Student: How does a binder cover a site that mixes greasy side chains, a strand with backbone groups needing hydrogen bonds, and helices dotted with charge? The target is a RelE/ParE family toxin from a Chitinophagaceae type II toxin-antitoxin system, and the design is a 91-residue minibinder.

Target: MTYIIVYVTTAEKELSKLPENEFIKIQNAINSLSENPFPPGHIKLEGAKEKLYRIRKGNYRIIYSVQKNIITITILKIGHRKDVYRP

Starting design: MSEIERFFDEKEKEFERLAKTASLKELKFFANRVQTDAVNLVKDRMTYEVARILGEGFQFIISRLKEKERFVREFREALRRVKRKLVEVLE

In silico complex, binder last:
């Protein structure tokens, strides 16, 4: 089963700011979720009202949700681990 | 003209303008936007066949192609192919 990948505006902006080689690596990691939304190393984030998940690629964290009824993964956030501005 | 045809015709026109000057990275960003907007367009009619058309249509081109000229050629054809297939199954 192949899930469709979509991005919220915030995640699109975060992705667009990456240098090209990091953009390619992060996009490839995100696209791999389409074949398996729950790869080794994923975690379910506690405390969210909706079911949220996280994976890591290099120094980046990718937060996403899975809507099985519309066969869609929504990318919610792409953040660098060393981002000290995150609340 | 159908809602689906109008959507893809507009995206194709915008793509052809961008392809003249945009980098490969910018074109991939545009392609991600097209995928997102297409899902929002048809989400109330989503089936496994519609999802397969969208998934096979764009995601592999976005992930695999590393050369701008090939990306432009293949994504143009993908826009046309996905439009045709979605019209066939939804309209």
């Amino acid at each position: 089963m192949t899930y469709i990948i979509v991005y919220v505006t915030t995640a699109e902006k975060e992705l667009s700011k990456l240098p090209e080689n990091e953009f390619i690596k992060i996009q490839n990691a995100i696209n791999s979720l389409s074949e398996n939304p729950f790869p080794p190393g994923h975690i379910k984030l506690e405390g969210a009202k909706e079911k949220l998940y996280r994976i890591r690629k290099g120094n980046y964290r990718i937060i996403y949700s899975v809507q099985k009824n519309i066969i869609t993964i929504t990318i919610l956030k792409i953040g660098h681990r060393k981002d000290v501005y995150r609340p | 003209m159908s809602e689906i045809e109008r959507f893809f015709d507009e995206k194709e026109k915008e793509f052809e303008r961008l392809a003249k000057t945009a980098s490969l990275k910018e074109l991939k960003f545009f392609a991600n936007r097209v995928q997102t907007d297409a899902v929002n367009l048809v989400k109330d009619r989503m089936t496994y066949e519609v999802a397969r058309i969208l998934g096979e249509g764009f995601q592999f081109i976005i992930s695999r192609l590393k050369e701008k000229e090939r990306f432009v050629r293949e994504f143009r054809e993908a826009l046309r192919r996905v439009k045709r297939k979605l019209v066939e199954v939804l309209e």

Tutor: It has to bury nonpolar surface without stranding polar groups away from water. Every structure and every change in binding here is a prediction, not a measurement.

Student: True or false: mutating the binder with R33G, L54R and F60H would cost it some binding.

Tutor: True, binding is predicted to fall. In the starting design, R33 on helix 2 lies against target E12, L54 on helix 3 covers target I4, and F60 makes no lasting contact. The variant has no reliable bound arrangement. Glycine may loosen the helix, and arginine brings charge to a greasy spot, but the effects cannot be separated.

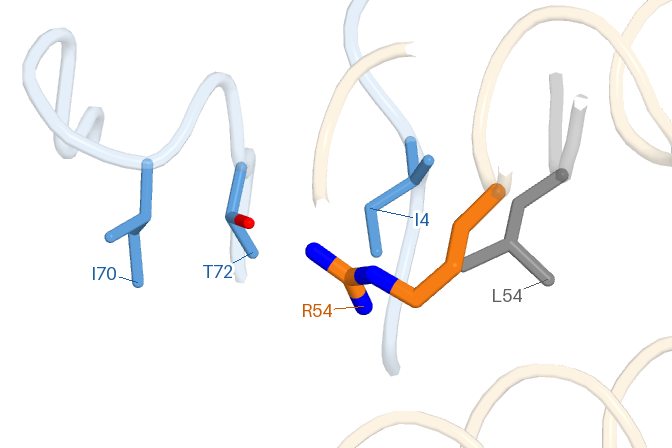
L54R near target I4, I70 and T72, with the old side chain gray, the new one orange and target residues blue. In every panel, a dashed line is a polar contact in that particular model; the text goes by what most predictions agree on, which may be fewer bonds.

Student: How would you rate A51K for affinity: positive, negative or null?

Tutor: Negative, by the prediction. The binder's A51, on helix 3, nestles against target I4 and I71, and with lysine there the binder cannot be placed with confidence. A likely reason is that two isoleucines offer a charged group nothing in exchange for the water it loses.

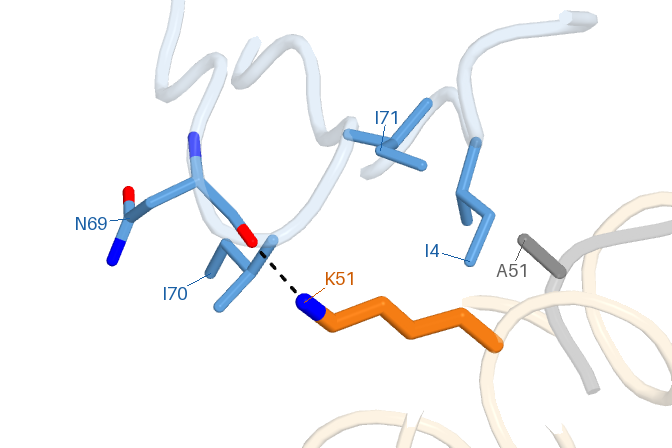
A51K beside target I4, I70 and I71.

Student: Does F29H give better affinity than the best design so far?

Tutor: No, predicted affinity is about equal. On binder helix 2, F29 rests on target E12 and S16, whereas histidine meets target L15, S16 and F23. A smaller, more polar ring finds different neighbours with no evident benefit, so the starting design stays.

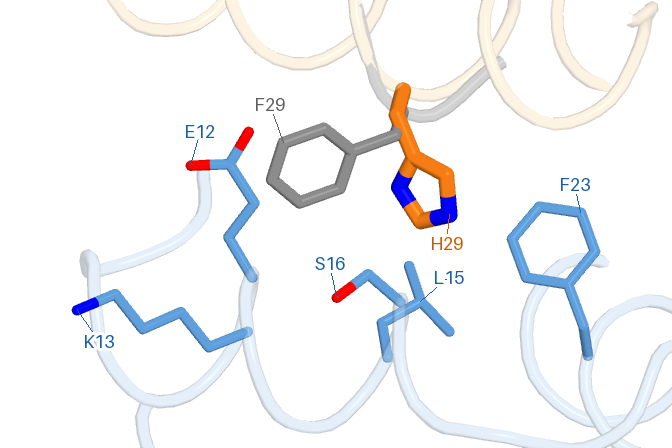
F29H among target E12, L15, S16 and F23.

Student: True or false: K25L, M46V and L54E together would weaken binding.

Tutor: True, the prediction is for weaker binding. The binder's K25 hydrogen bonds to the backbone of target S16 and L18, its loop residue M46 covers target I4 and I70, and its L54 also meets that I4. No dependable complex emerges for the variant. Leucine's side chain cannot donate hydrogen bonds, valine has less reach, and glutamate suits a greasy patch poorly, so any of them could contribute.

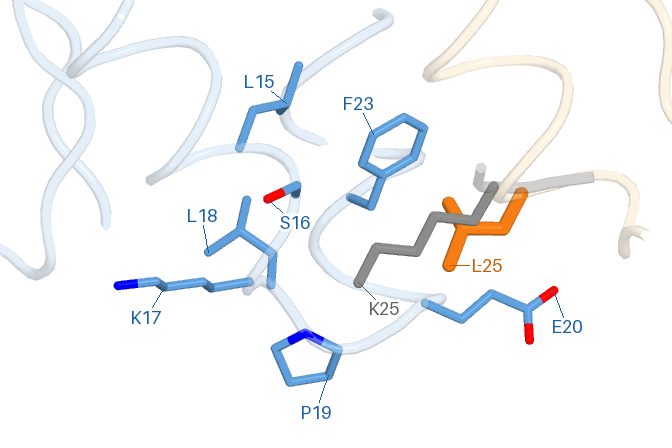
K25L near target S16, L18 and F23.

Student: Is Q59E positive, negative or null for affinity?

Tutor: Null, as modelled. On binder helix 3, Q59 touches target I5 and hydrogen bonds to its backbone. Glutamate, which lacks the amide's donor group, lies against target N31 instead. That hydrogen bond seems dispensable in this design.

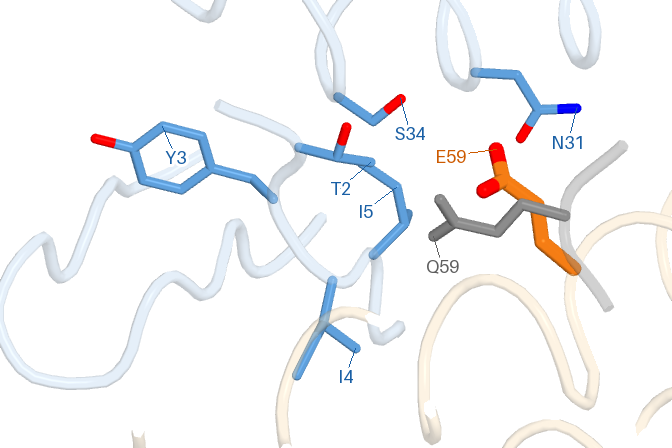
Q59E with target Y3, I4, I5 and N31.

Student: Does S63I improve on the best design so far?

Tutor: No, about equal affinity is expected. Serine and isoleucine at this helix 3 position both touch target N31. Extra hydrocarbon probably has little to gain against a polar amide.

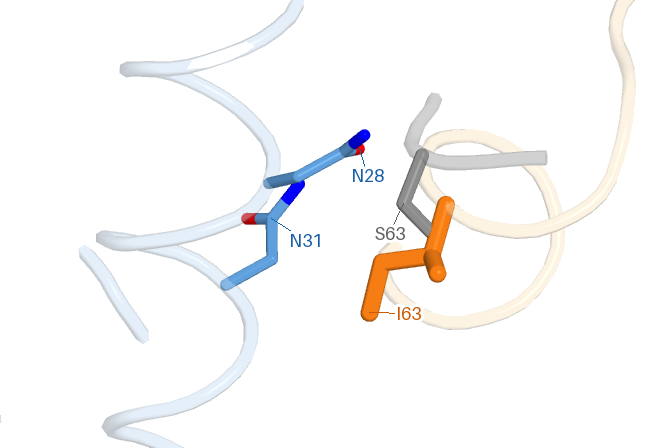
S63I beside target N28 and N31.

Student: True or false: F29A would cost the binder some of its hold.

Tutor: False; binding is retained in the prediction. Phenylalanine leans on target E12 and S16, while alanine only grazes those residues and target F23. Since removing the ring costs so little, it seems to bring little net benefit.

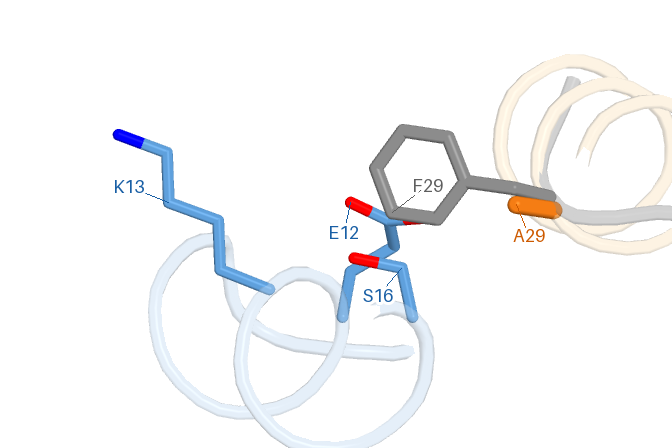
F29A facing target E12, K13 and S16.

Student: How do K25E, V39L and T47S rate together?

Tutor: Negative for predicted affinity. The binder's K25 donates hydrogen bonds to the target backbone, its V39 sits on target I4 and V6, and its T47 brushes target I71. The variant's placement is too uncertain to read contacts from. Glutamate cannot replace lysine as a donor, and leucine might crowd the strand, but neither idea is tested alone.

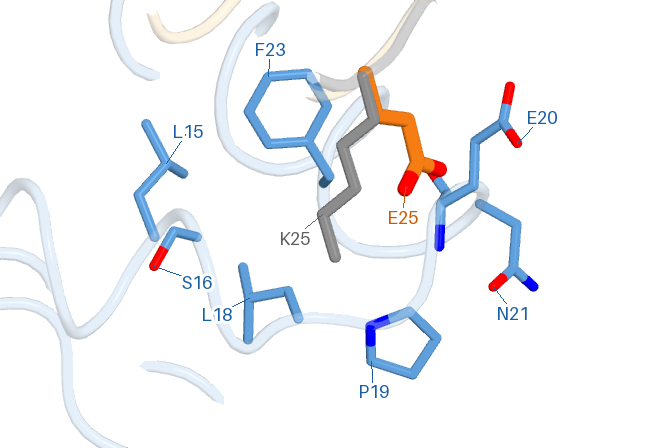
K25E, with the variant laid onto the earlier design's pose, near target S16, L18, E20 and F23.

Student: Do K25E, A51K and Q59D give better affinity than the best design so far?

Tutor: No, computed affinity is poorer, and there is again no trustworthy bound structure. The mutations replace the binder's hydrogen bond partners for target S16, L18 and I5, and put charge where alanine meets target I4 and I71. A51K is unfavourable alone and may be enough to explain this.

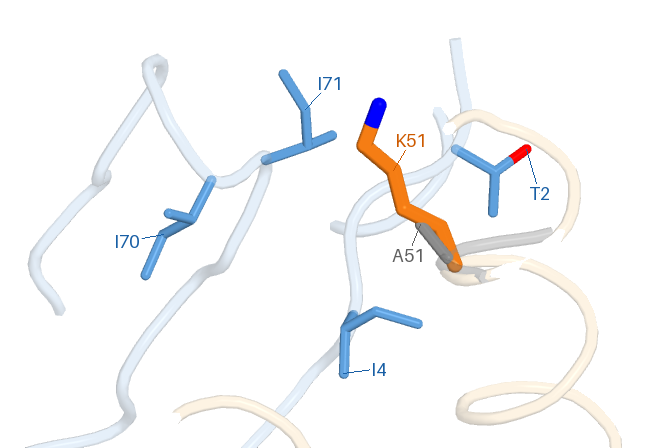
A51K near target T2, I4, I70 and I71.

Student: True or false: F29I would cost some binding.

Tutor: False; it gains a great deal of predicted binding and becomes the best design so far. Where phenylalanine meets target E12 and S16, isoleucine settles against target L15, S16 and F23, reaching two hydrophobic side chains. Histidine reaches the same residues without a gain, so the contacts alone do not explain it. I infer that this spot prefers a compact, branched, nonpolar side chain, with alanine too short to fill it.

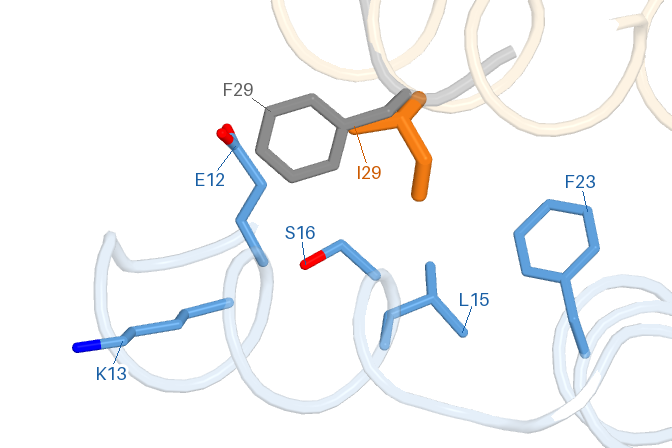
F29I among target E12, L15, S16 and F23.

Student: With I29 carried forward, is Q35H positive, negative or null?

Tutor: Strongly negative, as predicted. On binder helix 2, Q35 lies against target I4. Histidine keeps that contact and hydrogen bonds to the backbone of target I5, but binder L54 loses target I4. The rigid ring may disturb the neighbouring fit, though these contacts hardly account for so large a drop.

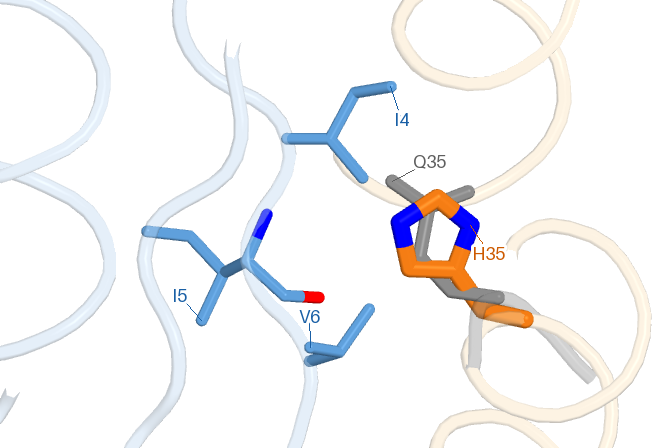
Q35H alongside target I4, I5 and V6.

Student: Does S63A bring better affinity?

Tutor: No, modelled affinity is about the same, and the mutation is not kept. Alanine touches target N31 just as serine does, which suggests that the hydroxyl adds little.

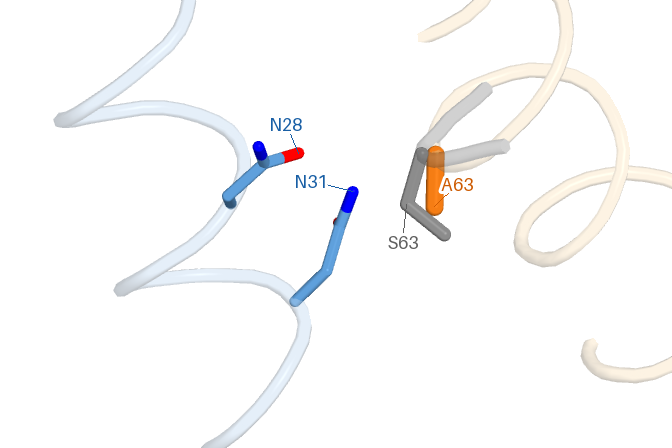
S63A beside target N28 and N31.

Student: True or false: A51Y would weaken binding.

Tutor: False; predicted binding holds, without improving. Alanine fits against target I4 and I71, while tyrosine only skims that I4. Binder M46, Y48 and L54 lose target I70, M1 and I4 respectively, and binder R33 picks up target E12. Since a large ring is tolerated, lysine's trouble here is more plausibly charge than size. Alanine stays.

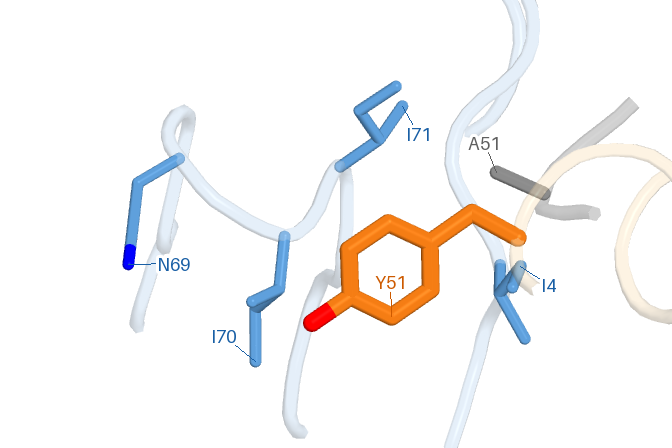
A51Y near target I4, I70 and I71.

Student: How would you rate T47S, F60E and S63A together?

Tutor: Positive for predicted affinity, and all three join I29 in the best design so far. Their own contacts explain little: binder residue 47 still brushes target I71, residue 60 still has no steady partner, and residue 63 still touches target N31. Elsewhere, binder I29 and R33 gain contact with target E12. S63A alone is neutral, so the benefit may come from the other mutations or from the combination.

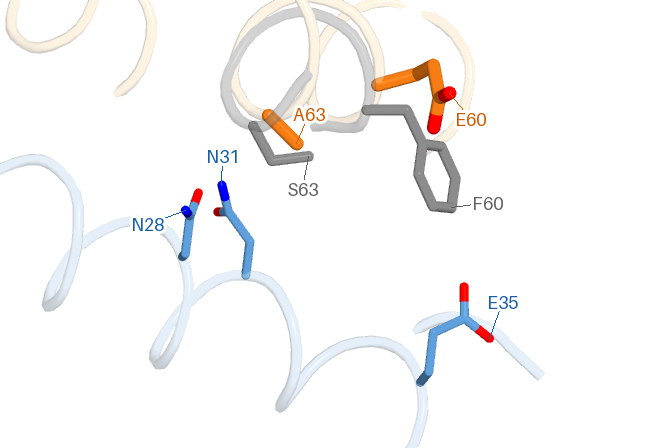
S63A and F60E with target N28, N31 and E35.

Student: Does L54Y give better affinity than that design has?

Tutor: Yes, better affinity is predicted, and Y54 is carried forward. Both leucine and tyrosine lie on target I4, so the partner is unchanged. A broad aromatic face may cover that isoleucine more fully. This would fit the poorer variants with arginine or glutamate here, although both carry other mutations.

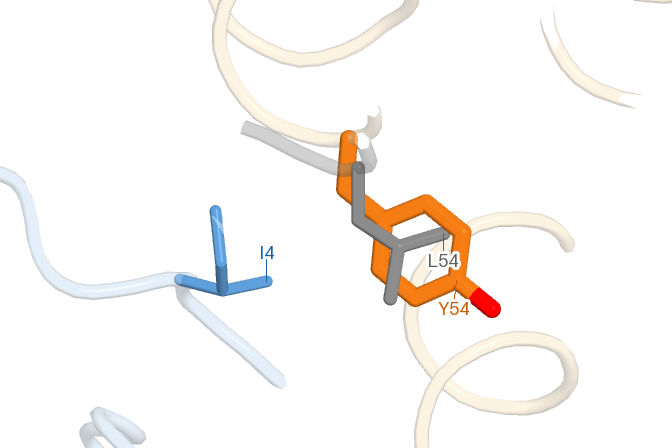
L54Y against target I4.

Student: True or false: the reversal I29F would now cost binding.

Tutor: True, and the predicted loss is large. Isoleucine touches target E12, L15, S16 and F23, and phenylalanine keeps all but the first. Binder K28, R33 and M46 also lose target F23, E12 and I4 respectively, while binder K43 gains target I70. The ring seems to unsettle the fit well beyond its own neighbours, so I29 stays.

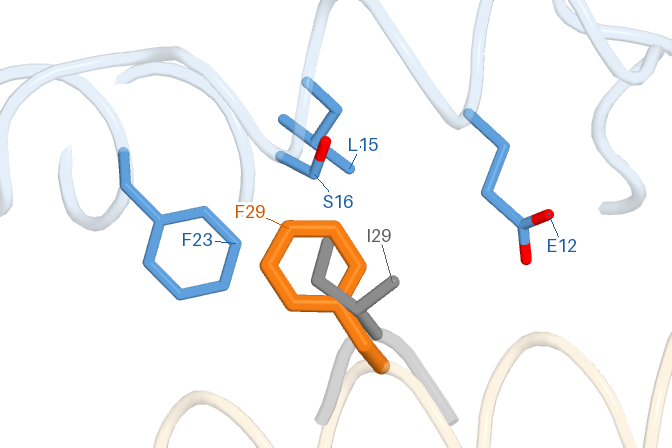
I29F among target E12, L15, S16 and F23.

Student: Are K43A, A51Y and Q59D together positive, negative or null?

Tutor: Strongly negative for computed affinity. Binder Y51 keeps alanine's partners and adds target T2 and Y3, hydrogen bonding to their backbone. However, binder Q59 bonds to the backbone of target Y3 and I5 in the best design so far, and the shorter aspartate merely grazes target T2 and Y3. K43A removes a faint touch on target I70, and binder M46 loses target I4 and I70. These losses presumably outweigh tyrosine's gains, though no single mutation can be blamed.

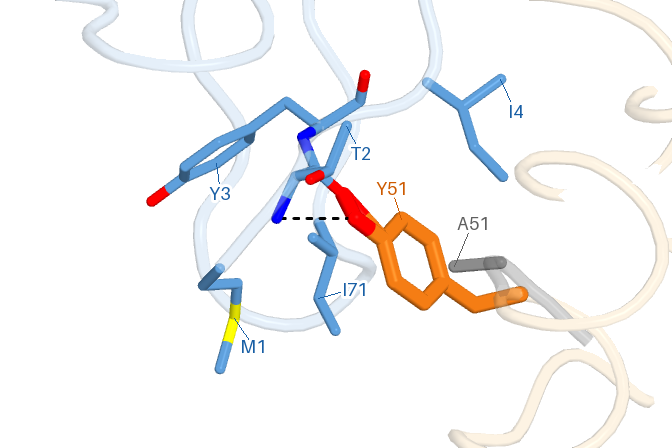
A51Y with target T2, Y3, I4 and I71.

Student: Do K25Y, N32I and M46K improve affinity?

Tutor: No, far poorer affinity is expected. Binder Y25 keeps lysine's backbone bond to target L18 but loses the one to target S16. N32I trades a hydrogen bond to target Q27 for contact with target L15 and F23, and M46K abandons target I4 and I70. The binder shifts, gaining contacts that include a hydrogen bond from its N40 to target T9, while its I29 leaves target E12 and L15. The new contacts apparently cannot repay the old.

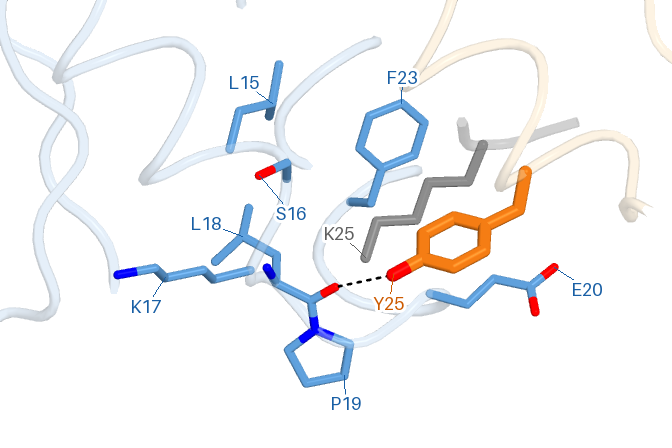
K25Y near target S16, L18, P19, E20 and F23.

Student: True or false: S47T would cost some binding.

Tutor: False; binding is predicted to be retained, and with no gain S47 stays. Either side chain in this binder loop only brushes target I71. That hints that F60E matters in the earlier gain from three mutations, though it is never tried alone.

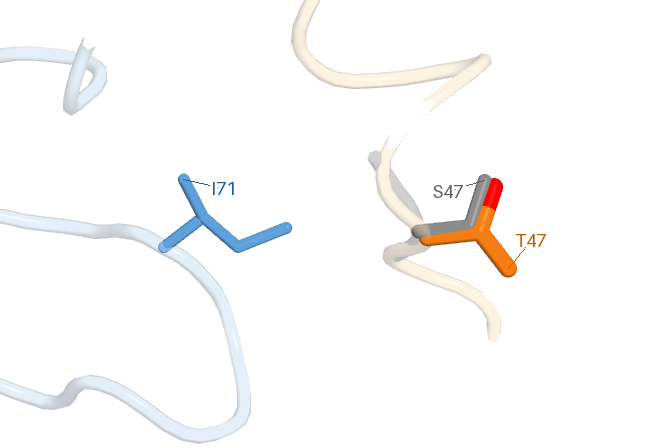
S47T beside target I71.

Student: Which design comes out best overall?

Tutor: The one carrying F29I, T47S, L54Y, F60E and S63A. It is predicted to bind far better than the starting design, with a confidently modelled interface.

Final design: MSEIERFFDEKEKEFERLAKTASLKELKIFANRVQTDAVNLVKDRMSYEVARIYGEGFQEIIARLKEKERFVREFREALRRVKRKLVEVLE

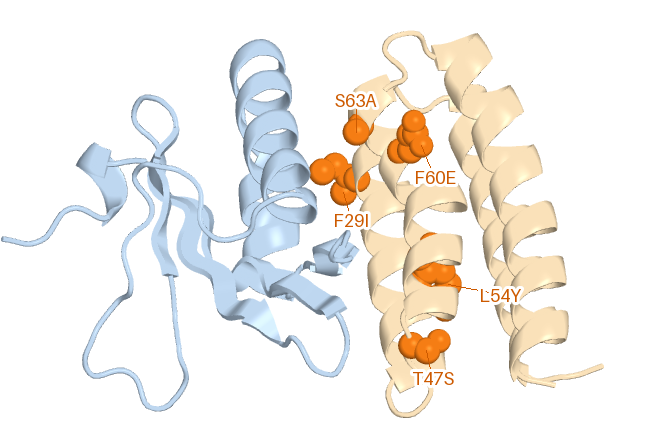
The whole final complex, with the target pale blue, the binder pale orange and side chains that differ from the start as orange spheres.

Student: So what does this target want from a binder?

Tutor: The predictions favor nonpolar cover on two patches. Against target L15 and F23, they prefer isoleucine at binder position 29 over either ring tried or alanine. Around target I4, V6, I70 and I71, they favor tyrosine at binder position 54, alongside the binder's V39, M46, Y48 and A51.

Polar side chains frame those patches in the final model. Binder K25 bonds to the backbone of target S16 and L18, and binder Q35, T36 and Q59 bond to the backbone along target Y3, I5 and Y7. Binder N32 pairs with target Q27, and binder R33 forms a salt bridge with target E12. Most of these are not tested singly, and Q59 tolerates glutamate in the starting design. Binder positions 47 and 63 accept the swaps tried, and E60 is worth keeping, though its role is unexplained.

The predictions argue most directly against phenylalanine at binder position 29, histidine at 35 and lysine at 51. More tentatively, since the evidence comes from combined mutations, they discourage charge at 46 or 54, aspartate at 59, and replacing K25.